Changes to a minibinder against an ASCH domain-containing protein

The target is an ASCH domain-containing protein from Hyphomicrobiales.

Target sequence: MRVISVWNPYASLLVHGHKLVETRGFPAPKGLIGQRIGIASTKIVRPEQRDAMKDPVFARYYFETNLPRDIEELPNGYLLGTVLLHSCEPISEEDLEDVTEEEKVYGWWTEGRYAWRVREPDAFDDPVPVRGAQGIWTLPDAVVLPFPRTQAA

Starting binder: QLSPGLDTPEARERVRRLAEELLRRRAAGEPFDPQDVEDLAAIVAAALGLPPSDYTPEEQVEILRAWLRRQ

Here is the predicted structure of the unmutated complex.
């Protein structure tokens, strides 16, 4: 399974379905479009992550999520869950006009960056500790996943 | 061997332009997304034969600079 590393709180927002678009400076690999990808949180919490959580607009939306308000209480250095990578497009002027305020504060929305649109978030009840790499990487086969079963409920 | 993000001349040029812009913004104290630096450093580190790792911001910058000098 392919995994992307994302900073908290954005990683948690993705797997819990509060954030539907990941913004990046370059496009997703085409082979990942239409595939489920793992979302791993980075282990080291940087000052930029703490500063983002202090922003009043961010806080207004984030506090409605019921996720922990202290970033140290989020799982850092874990595989948090999976999402379906539905599409990847360059951010256009039309996107900037149409993006919600919530998505805007959860991302970096400028023309020429890329919108990685996700669907079907699946947050693990028990996040899995990982020694991940930065960027996009392949989850080692030895890592035991909490299996979502495909059978009817 | 080229990394997946460097497979075509167009992809290499995109990475080169973005790397130069990110380093310029960083040096000037202008806003940039640090995750873009992190991602880009991971892509070019693979092309330089460096292992996957939790590189520091300073190491990420040096990896980008080393790759750019070879372009």

All structures and shifts in binding described here are computed predictions, and none has been checked by measurement.

The first variant is p.Glu38Gln, in the binder's second helix, where Glu38 hydrogen bonds to the target's Trp7 and Gln134 and lies against the latter. The modelled interaction gets weaker. Gln38 keeps the bond to Trp7 and still touches Gln134, but no longer bonds to it. An amide is a poorer acceptor than a carboxylate, which may account for the loss.

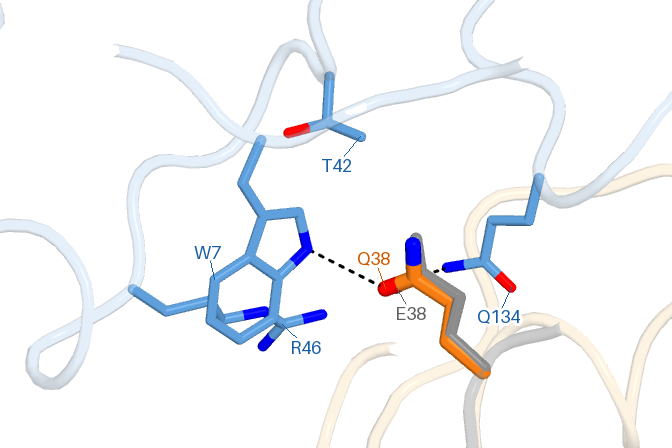
The p.Glu38Gln change beside target Trp7, Arg46 and Gln134, with the old side chain gray, the new one orange and target residues blue. In every panel, a dashed line is a polar contact in that particular model; the text counts only contacts that most of the models share.

Next, p.Gln60Glu alters a residue in the binder's third helix that hydrogen bonds to target Gln134. Predicted binding is much weaker, and the model cannot place the binder reliably. With no trustworthy contacts to read, one possible reason is that glutamate cannot donate a hydrogen bond as glutamine can.

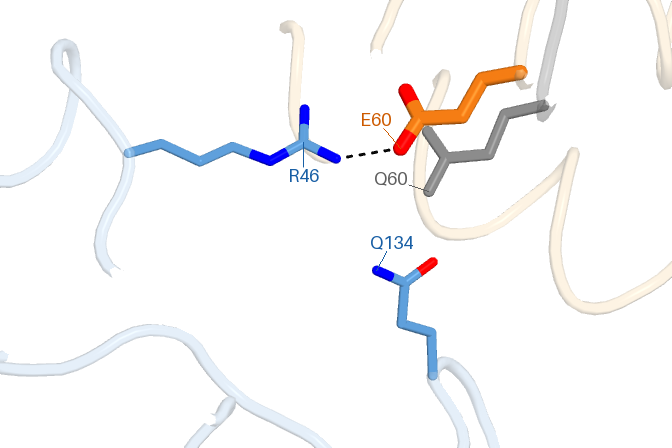
The p.Gln60Glu change with target Arg46 and Gln134.

With p.Gln60Leu, the same partner of target Gln134 becomes a hydrocarbon side chain. This is computed to be strongly unfavorable, and the binding mode is again uncertain. An acid and a hydrophobe both fare badly, which suggests that the starting design depends on the neutral amide.

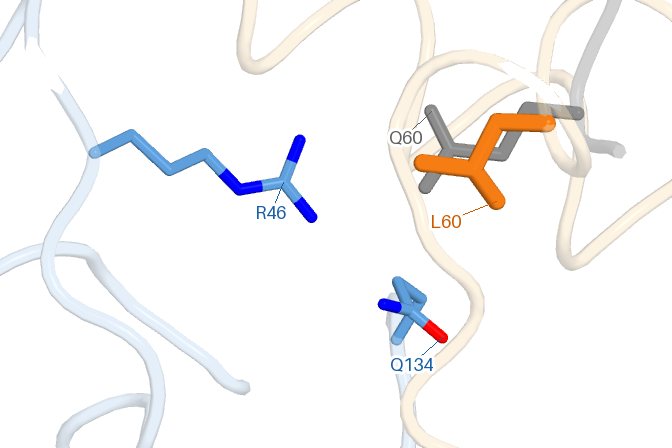
The p.Gln60Leu change near target Arg46 and Gln134.

The change p.Phe32Asn falls in the loop before the binder's second helix, where Phe32 only grazes target Trp108. By the model, the variant is less likely to bind. Asn32 makes the same marginal contact, so the interface offers no explanation. The ring may instead support its own loop, whose Pro31 and Asp33 both rest on the target.

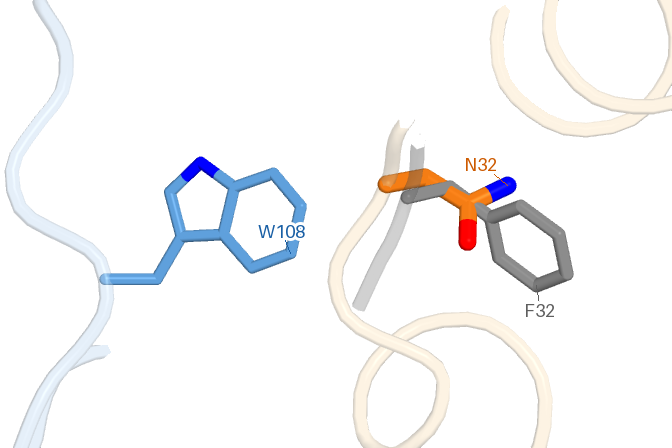
The p.Phe32Asn change next to target Trp108.

In p.Phe32Arg, that ring at the edge of target Trp108 gives way to a long, positive side chain. The modelled interaction gets far weaker, with no dependable placement of the binder. Losing the ring may again unsettle the loop, and the charge could add a penalty, since neighboring Asp33 pairs with target Arg113.

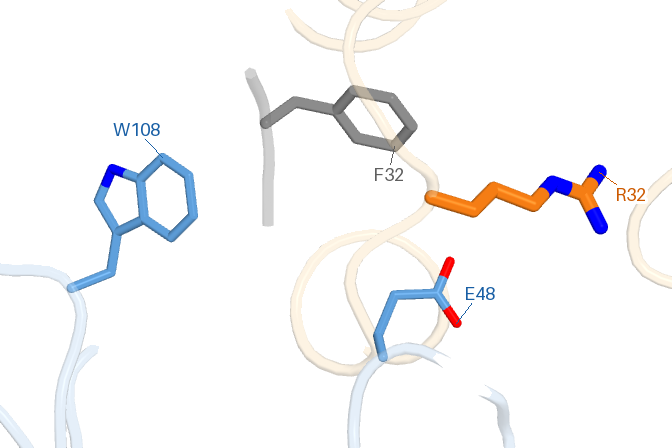
The p.Phe32Arg variant laid onto the earlier design's pose, with target Glu48 and Trp108.

Near the binder's N terminus, p.Pro4Glu replaces a loop proline that has no lasting contact with the target. Predicted binding is stronger, and this becomes the best design so far. Glu4 forms a salt bridge with target Arg2 and lies against target Pro29. A longer, more flexible residue seems to let this end of the chain reach more of the surface.

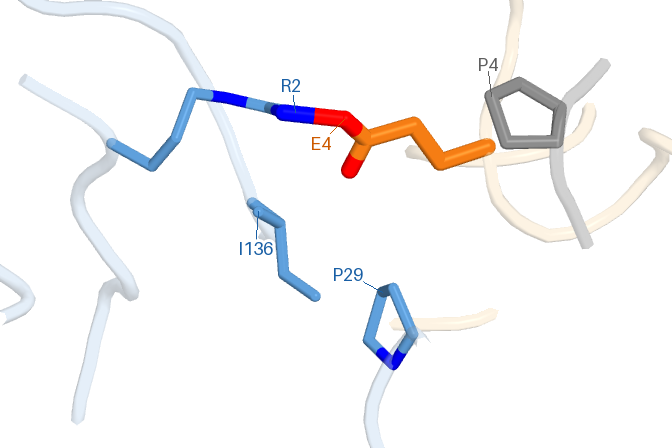
The p.Pro4Glu change among target Arg2, Pro29 and Ile136.

On the design carrying Glu4 comes p.Glu38Gln again, with Glu38 now both bonded to and nestled against target Trp7 and Gln134. The change is computed to be strongly unfavorable. Gln38 loses the bond to Gln134 and the close fit against Trp7, although it still bonds to Trp7, and the binder's Glu4 leaves target Pro29. The same bond disappears in both backgrounds, supporting a preference for the carboxylate.

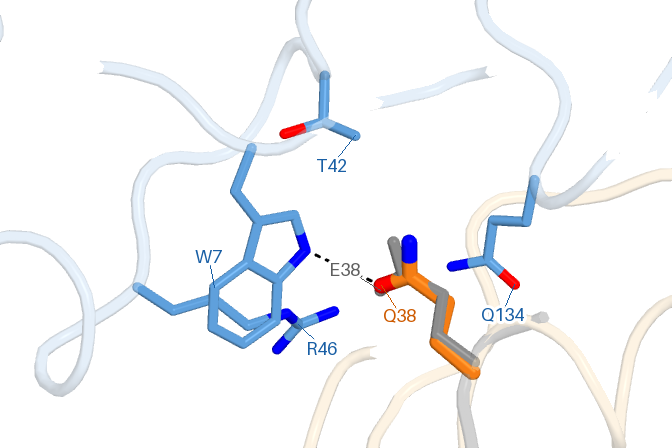
The p.Glu38Gln change in the Glu4 design, with target Trp7, Arg46 and Gln134.

The variant p.Asp54Glu adds a methylene in the loop before the binder's third helix, where Asp54 only brushes target Lys43, Ile44, Gly132 and Gln134. The modelled interaction gets stronger, so Glu54 joins Glu4 in the best design so far. It settles against target Thr42, Lys43 and Gln134 and hydrogen bonds to the backbone of Lys43 and Ile44. Elsewhere, binder Gln35 gains a hydrogen bond to target Arg24, binder Glu38 a salt bridge to target Arg46, and binder Ser53 a backbone-to-backbone bond with target Gln134. The extra length probably brings the carboxylate within reach of the target's backbone NH groups.

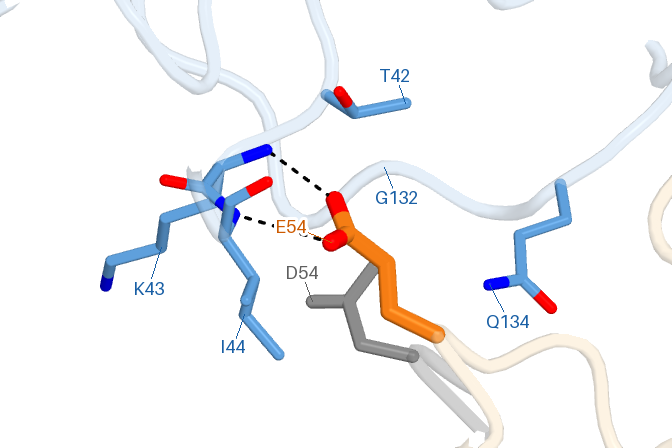
The p.Asp54Glu change with target Thr42, Lys43, Ile44, Gly132 and Gln134.

With p.Phe32His, the binder's ring skimming target Trp108 becomes smaller and more polar. Predicted binding is about the same, and Phe32 stays. His32 touches Trp108 just as lightly, while binder Gln35 loses its bond to target Arg24. Set beside asparagine and arginine, histidine suggests that a flat aromatic ring is what counts here.

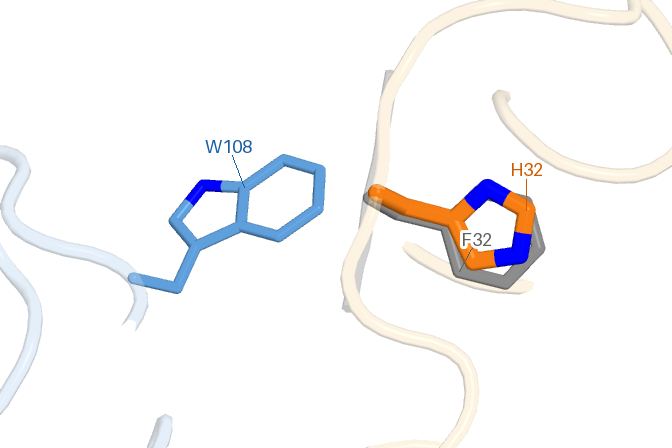
The p.Phe32His change beside target Trp108.

The change p.Val61Asp puts an acid in the binder's third helix, at a position with no persistent target contact. The model finds this variant more likely to bind, and Asp61 is carried forward with Glu4 and Glu54. Asp61 makes no steady contact either. Binder Glu54 gains contact with target Ile44, but Glu38 loses its salt bridge to target Arg46 and Ala42 parts from target Gln134. These shifts do not clearly explain the gain; longer-range attraction to the target's basic residues is one possibility.

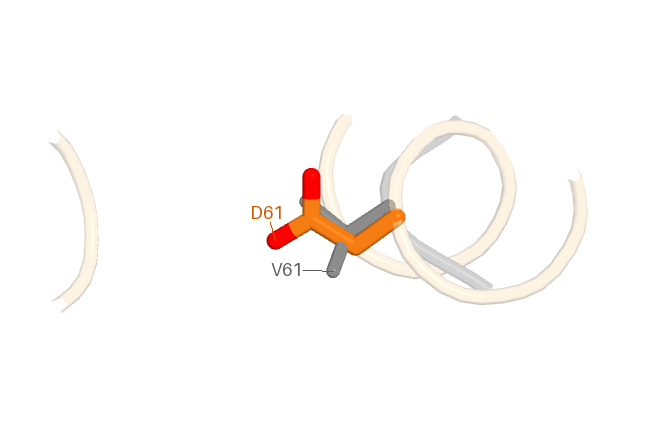
The p.Val61Asp change, with no target residue close enough to be drawn.

In p.Glu4Gln, the charge comes off the binder residue that pairs with target Arg2 and rests on target Pro29. The modelled interaction is essentially unchanged, and Glu4 is retained. Gln4 keeps the Pro29 contact without the salt bridge. The earlier gain at this position therefore probably owes more to that contact, or to removing proline, than to the ion pair.

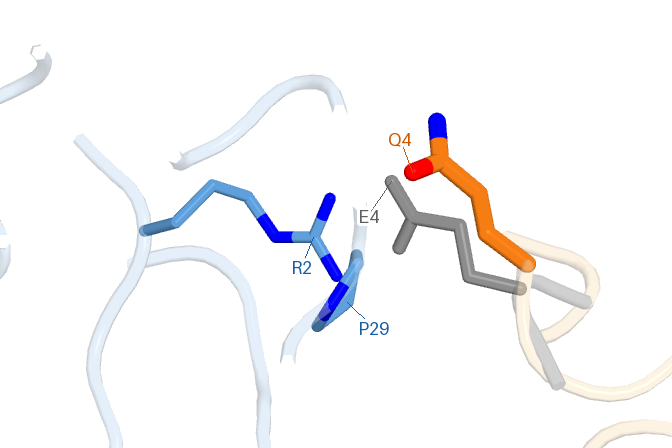
The p.Glu4Gln change with target Arg2 and Pro29.

The reversion p.Glu54Asp shortens a binder side chain that now sits between the target's Thr42 to Ile44 and Gly132 to Gln134 stretches, bonded to the backbone of Lys43 and Ile44. Predicted binding is weaker. Asp54 loses those bonds and only skims the second stretch. Binder Gln60 regains a bond to target Gln134, which had lapsed along the way, while Leu40 leaves target Phe26. Since the charge is the same, reach is the likely difference.

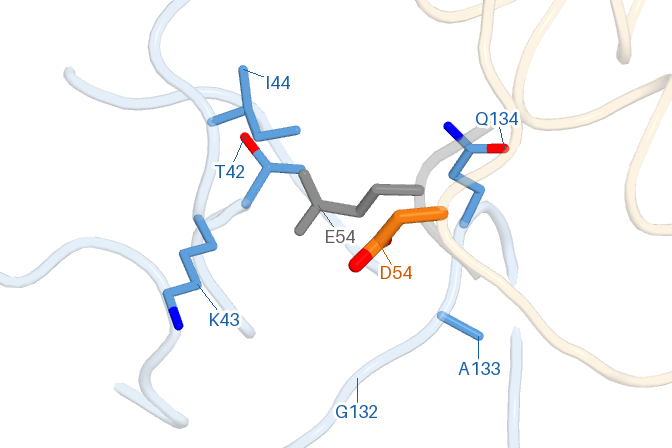
The p.Glu54Asp change between target Thr42 to Ile44 and Gly132 to Gln134.

Now p.Phe32His is made in the design that includes Asp61, where Phe32 still just grazes target Trp108. It is computed to be roughly neutral and is not kept. His32 retains the faint contact, and binder Leu40 loses touch with target Phe26. Tolerance in this background too fits the idea that either ring can support the loop.

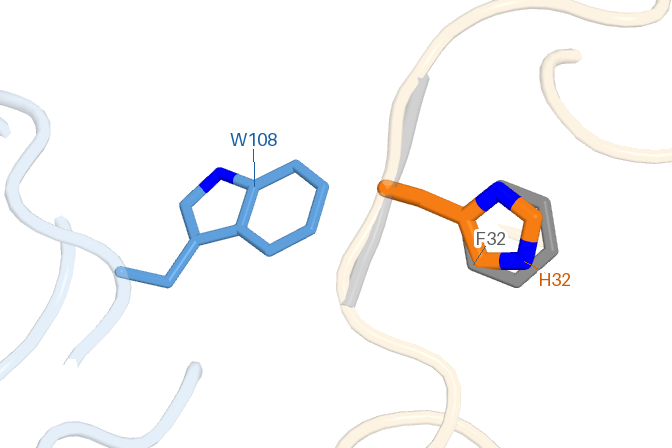
The p.Phe32His change in the Asp61 design, beside target Trp108.

The variant p.Glu54His offers an imidazole in place of the carboxylate that bonds to the backbone of target Lys43 and Ile44. By the model, it is less likely to bind. His54 turns to the other side of the site, bonding to the backbone of target Arg131 and Gly132 and leaning on Ala133, and binder Leu40 again leaves target Phe26. The new bonds apparently do not replace glutamate's hold on both stretches.

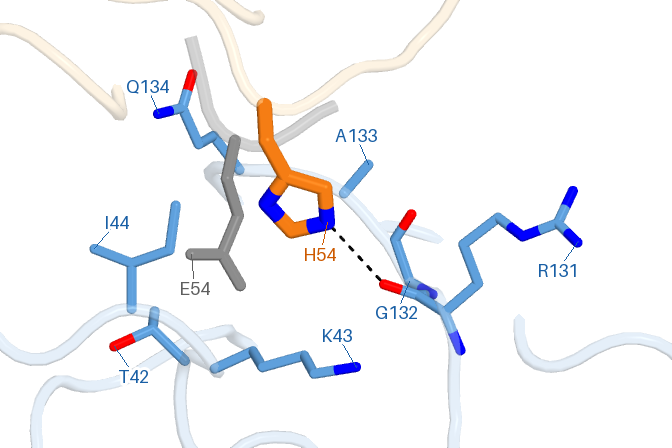
The p.Glu54His change with target Thr42 to Ile44 and Arg131 to Gln134.

In the binder's second helix, p.Asp36Asn neutralizes a residue that forms a salt bridge with target Arg113 and a hydrogen bond to the backbone of target Gly25. This is computed to be highly unfavorable, and the model no longer settles on a credible complex. Asparagine is nearly the same size, so the carboxylate itself probably anchors this part of the interface.

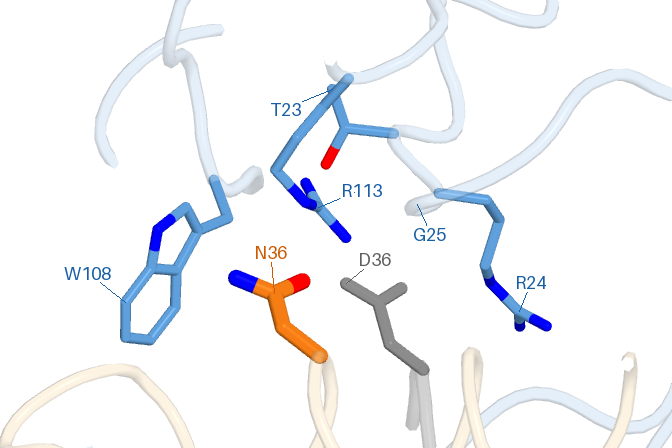
The p.Asp36Asn variant laid onto the earlier design's pose, with target Arg24, Gly25, Trp108 and Arg113.

With p.Glu54Lys, the charge is reversed on the binder residue held by the backbone of target Lys43 and Ile44. Predicted binding is far weaker. Lys54 makes only glancing contact with target Lys43, Gly132 and Gln134. Binder Arg14 and Gln60 gain bonds to target Tyr114 and Gln134, respectively, but Asp33 and Pro57 lose their close fit against target Arg113 and Arg46. Lysine cannot accept bonds from backbone NH groups, and repulsion from target Lys43 probably adds to the cost.

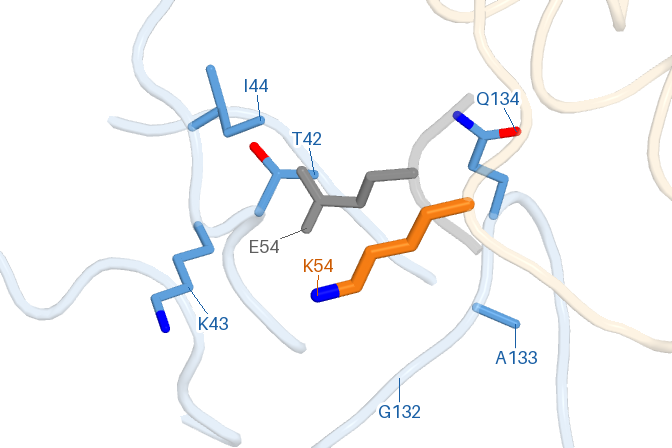
The p.Glu54Lys change near target Lys43, Ile44, Gly132 and Gln134.

The change p.Glu54Phe trades that same glutamate, bonded to the target's backbone and flanked by both stretches, for a nonpolar ring. The modelled interaction gets weaker. Phe54 lies against target Thr42, Gly132, Ala133 and Gln134 but makes no hydrogen bonds, and binder Asp33 fits less closely against target Arg113. Filling the space seems insufficient without an acceptor that reaches the backbone.

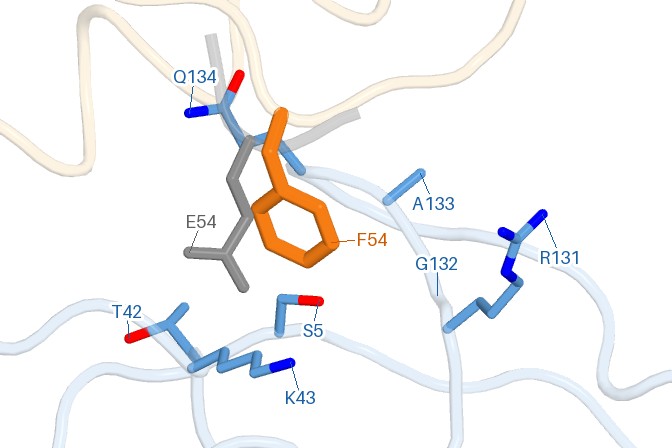
The p.Glu54Phe change with target Thr42, Lys43 and Gly132 to Gln134.

In p.Pro31Gln, a flexible polar residue replaces the binder's loop proline that rests on target Trp108. The variant is much less likely to bind, by the model. Gln31 finds no stable contact and the binder shifts, with Leu18 and Asp39 losing their packing against target Phe26, and Asp33 against target Arg113. Proline probably both presents a nonpolar ring to the tryptophan and stiffens the loop that positions the second helix.

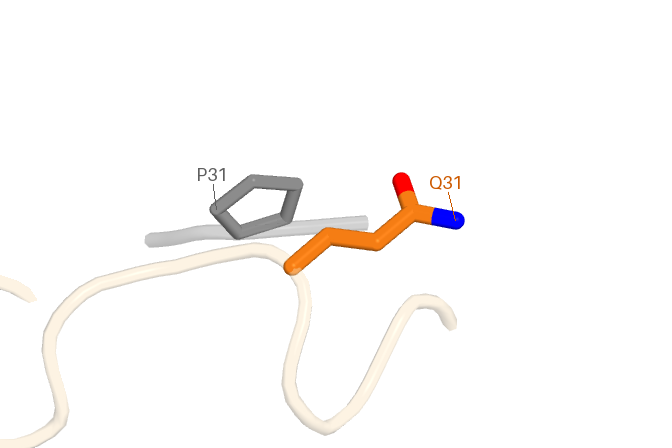
The p.Pro31Gln change with the old binder laid onto the new pose, and no target residue close enough to be drawn.

The best design overall carries p.Pro4Glu/p.Asp54Glu/p.Val61Asp. Its predicted binding is much stronger than that of the starting binder, and its interface is modelled with confidence.

Final binder: QLSEGLDTPEARERVRRLAEELLRRRAAGEPFDPQDVEDLAAIVAAALGLPPSEYTPEEQDEILRAWLRRQ

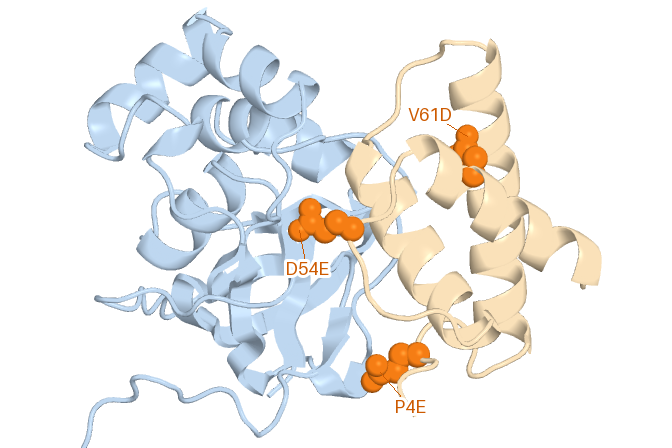
The whole final complex, with the target pale blue, the binder pale orange and the side chains that differ from the start as orange spheres.

For this target, the predictions favor well-placed carboxylates on the binder: Asp36 at target Arg113 and Gly25, Glu38 at target Trp7 and Gln134, and Glu54 reaching the backbone of target Lys43 and Ile44. They disfavor amides at 36 and 38, and shorter, aromatic or positive residues at 54. Negative charge is not a general answer, however. It is favored at 61 and dispensable at 4, where glutamine also reaches target Pro29, but at 60 the starting design prefers glutamine by far to either glutamate or leucine, even though its hydrogen bond is absent from the final model.

By target Trp108, the predictions favor keeping binder Pro31 and an aromatic ring at 32, and avoiding asparagine or arginine in that ring's place. The modelled interface also rests on binder Leu18, Leu40 and Ile43 around target Phe26, Pro34 and Gln35 at target Trp7, and the salt bridges from Asp33 and Asp39 to target Arg113 and Arg24. Those positions were not varied, so their nonpolar surfaces and polar pairings are a reasonable starting point, with their individual contributions unknown.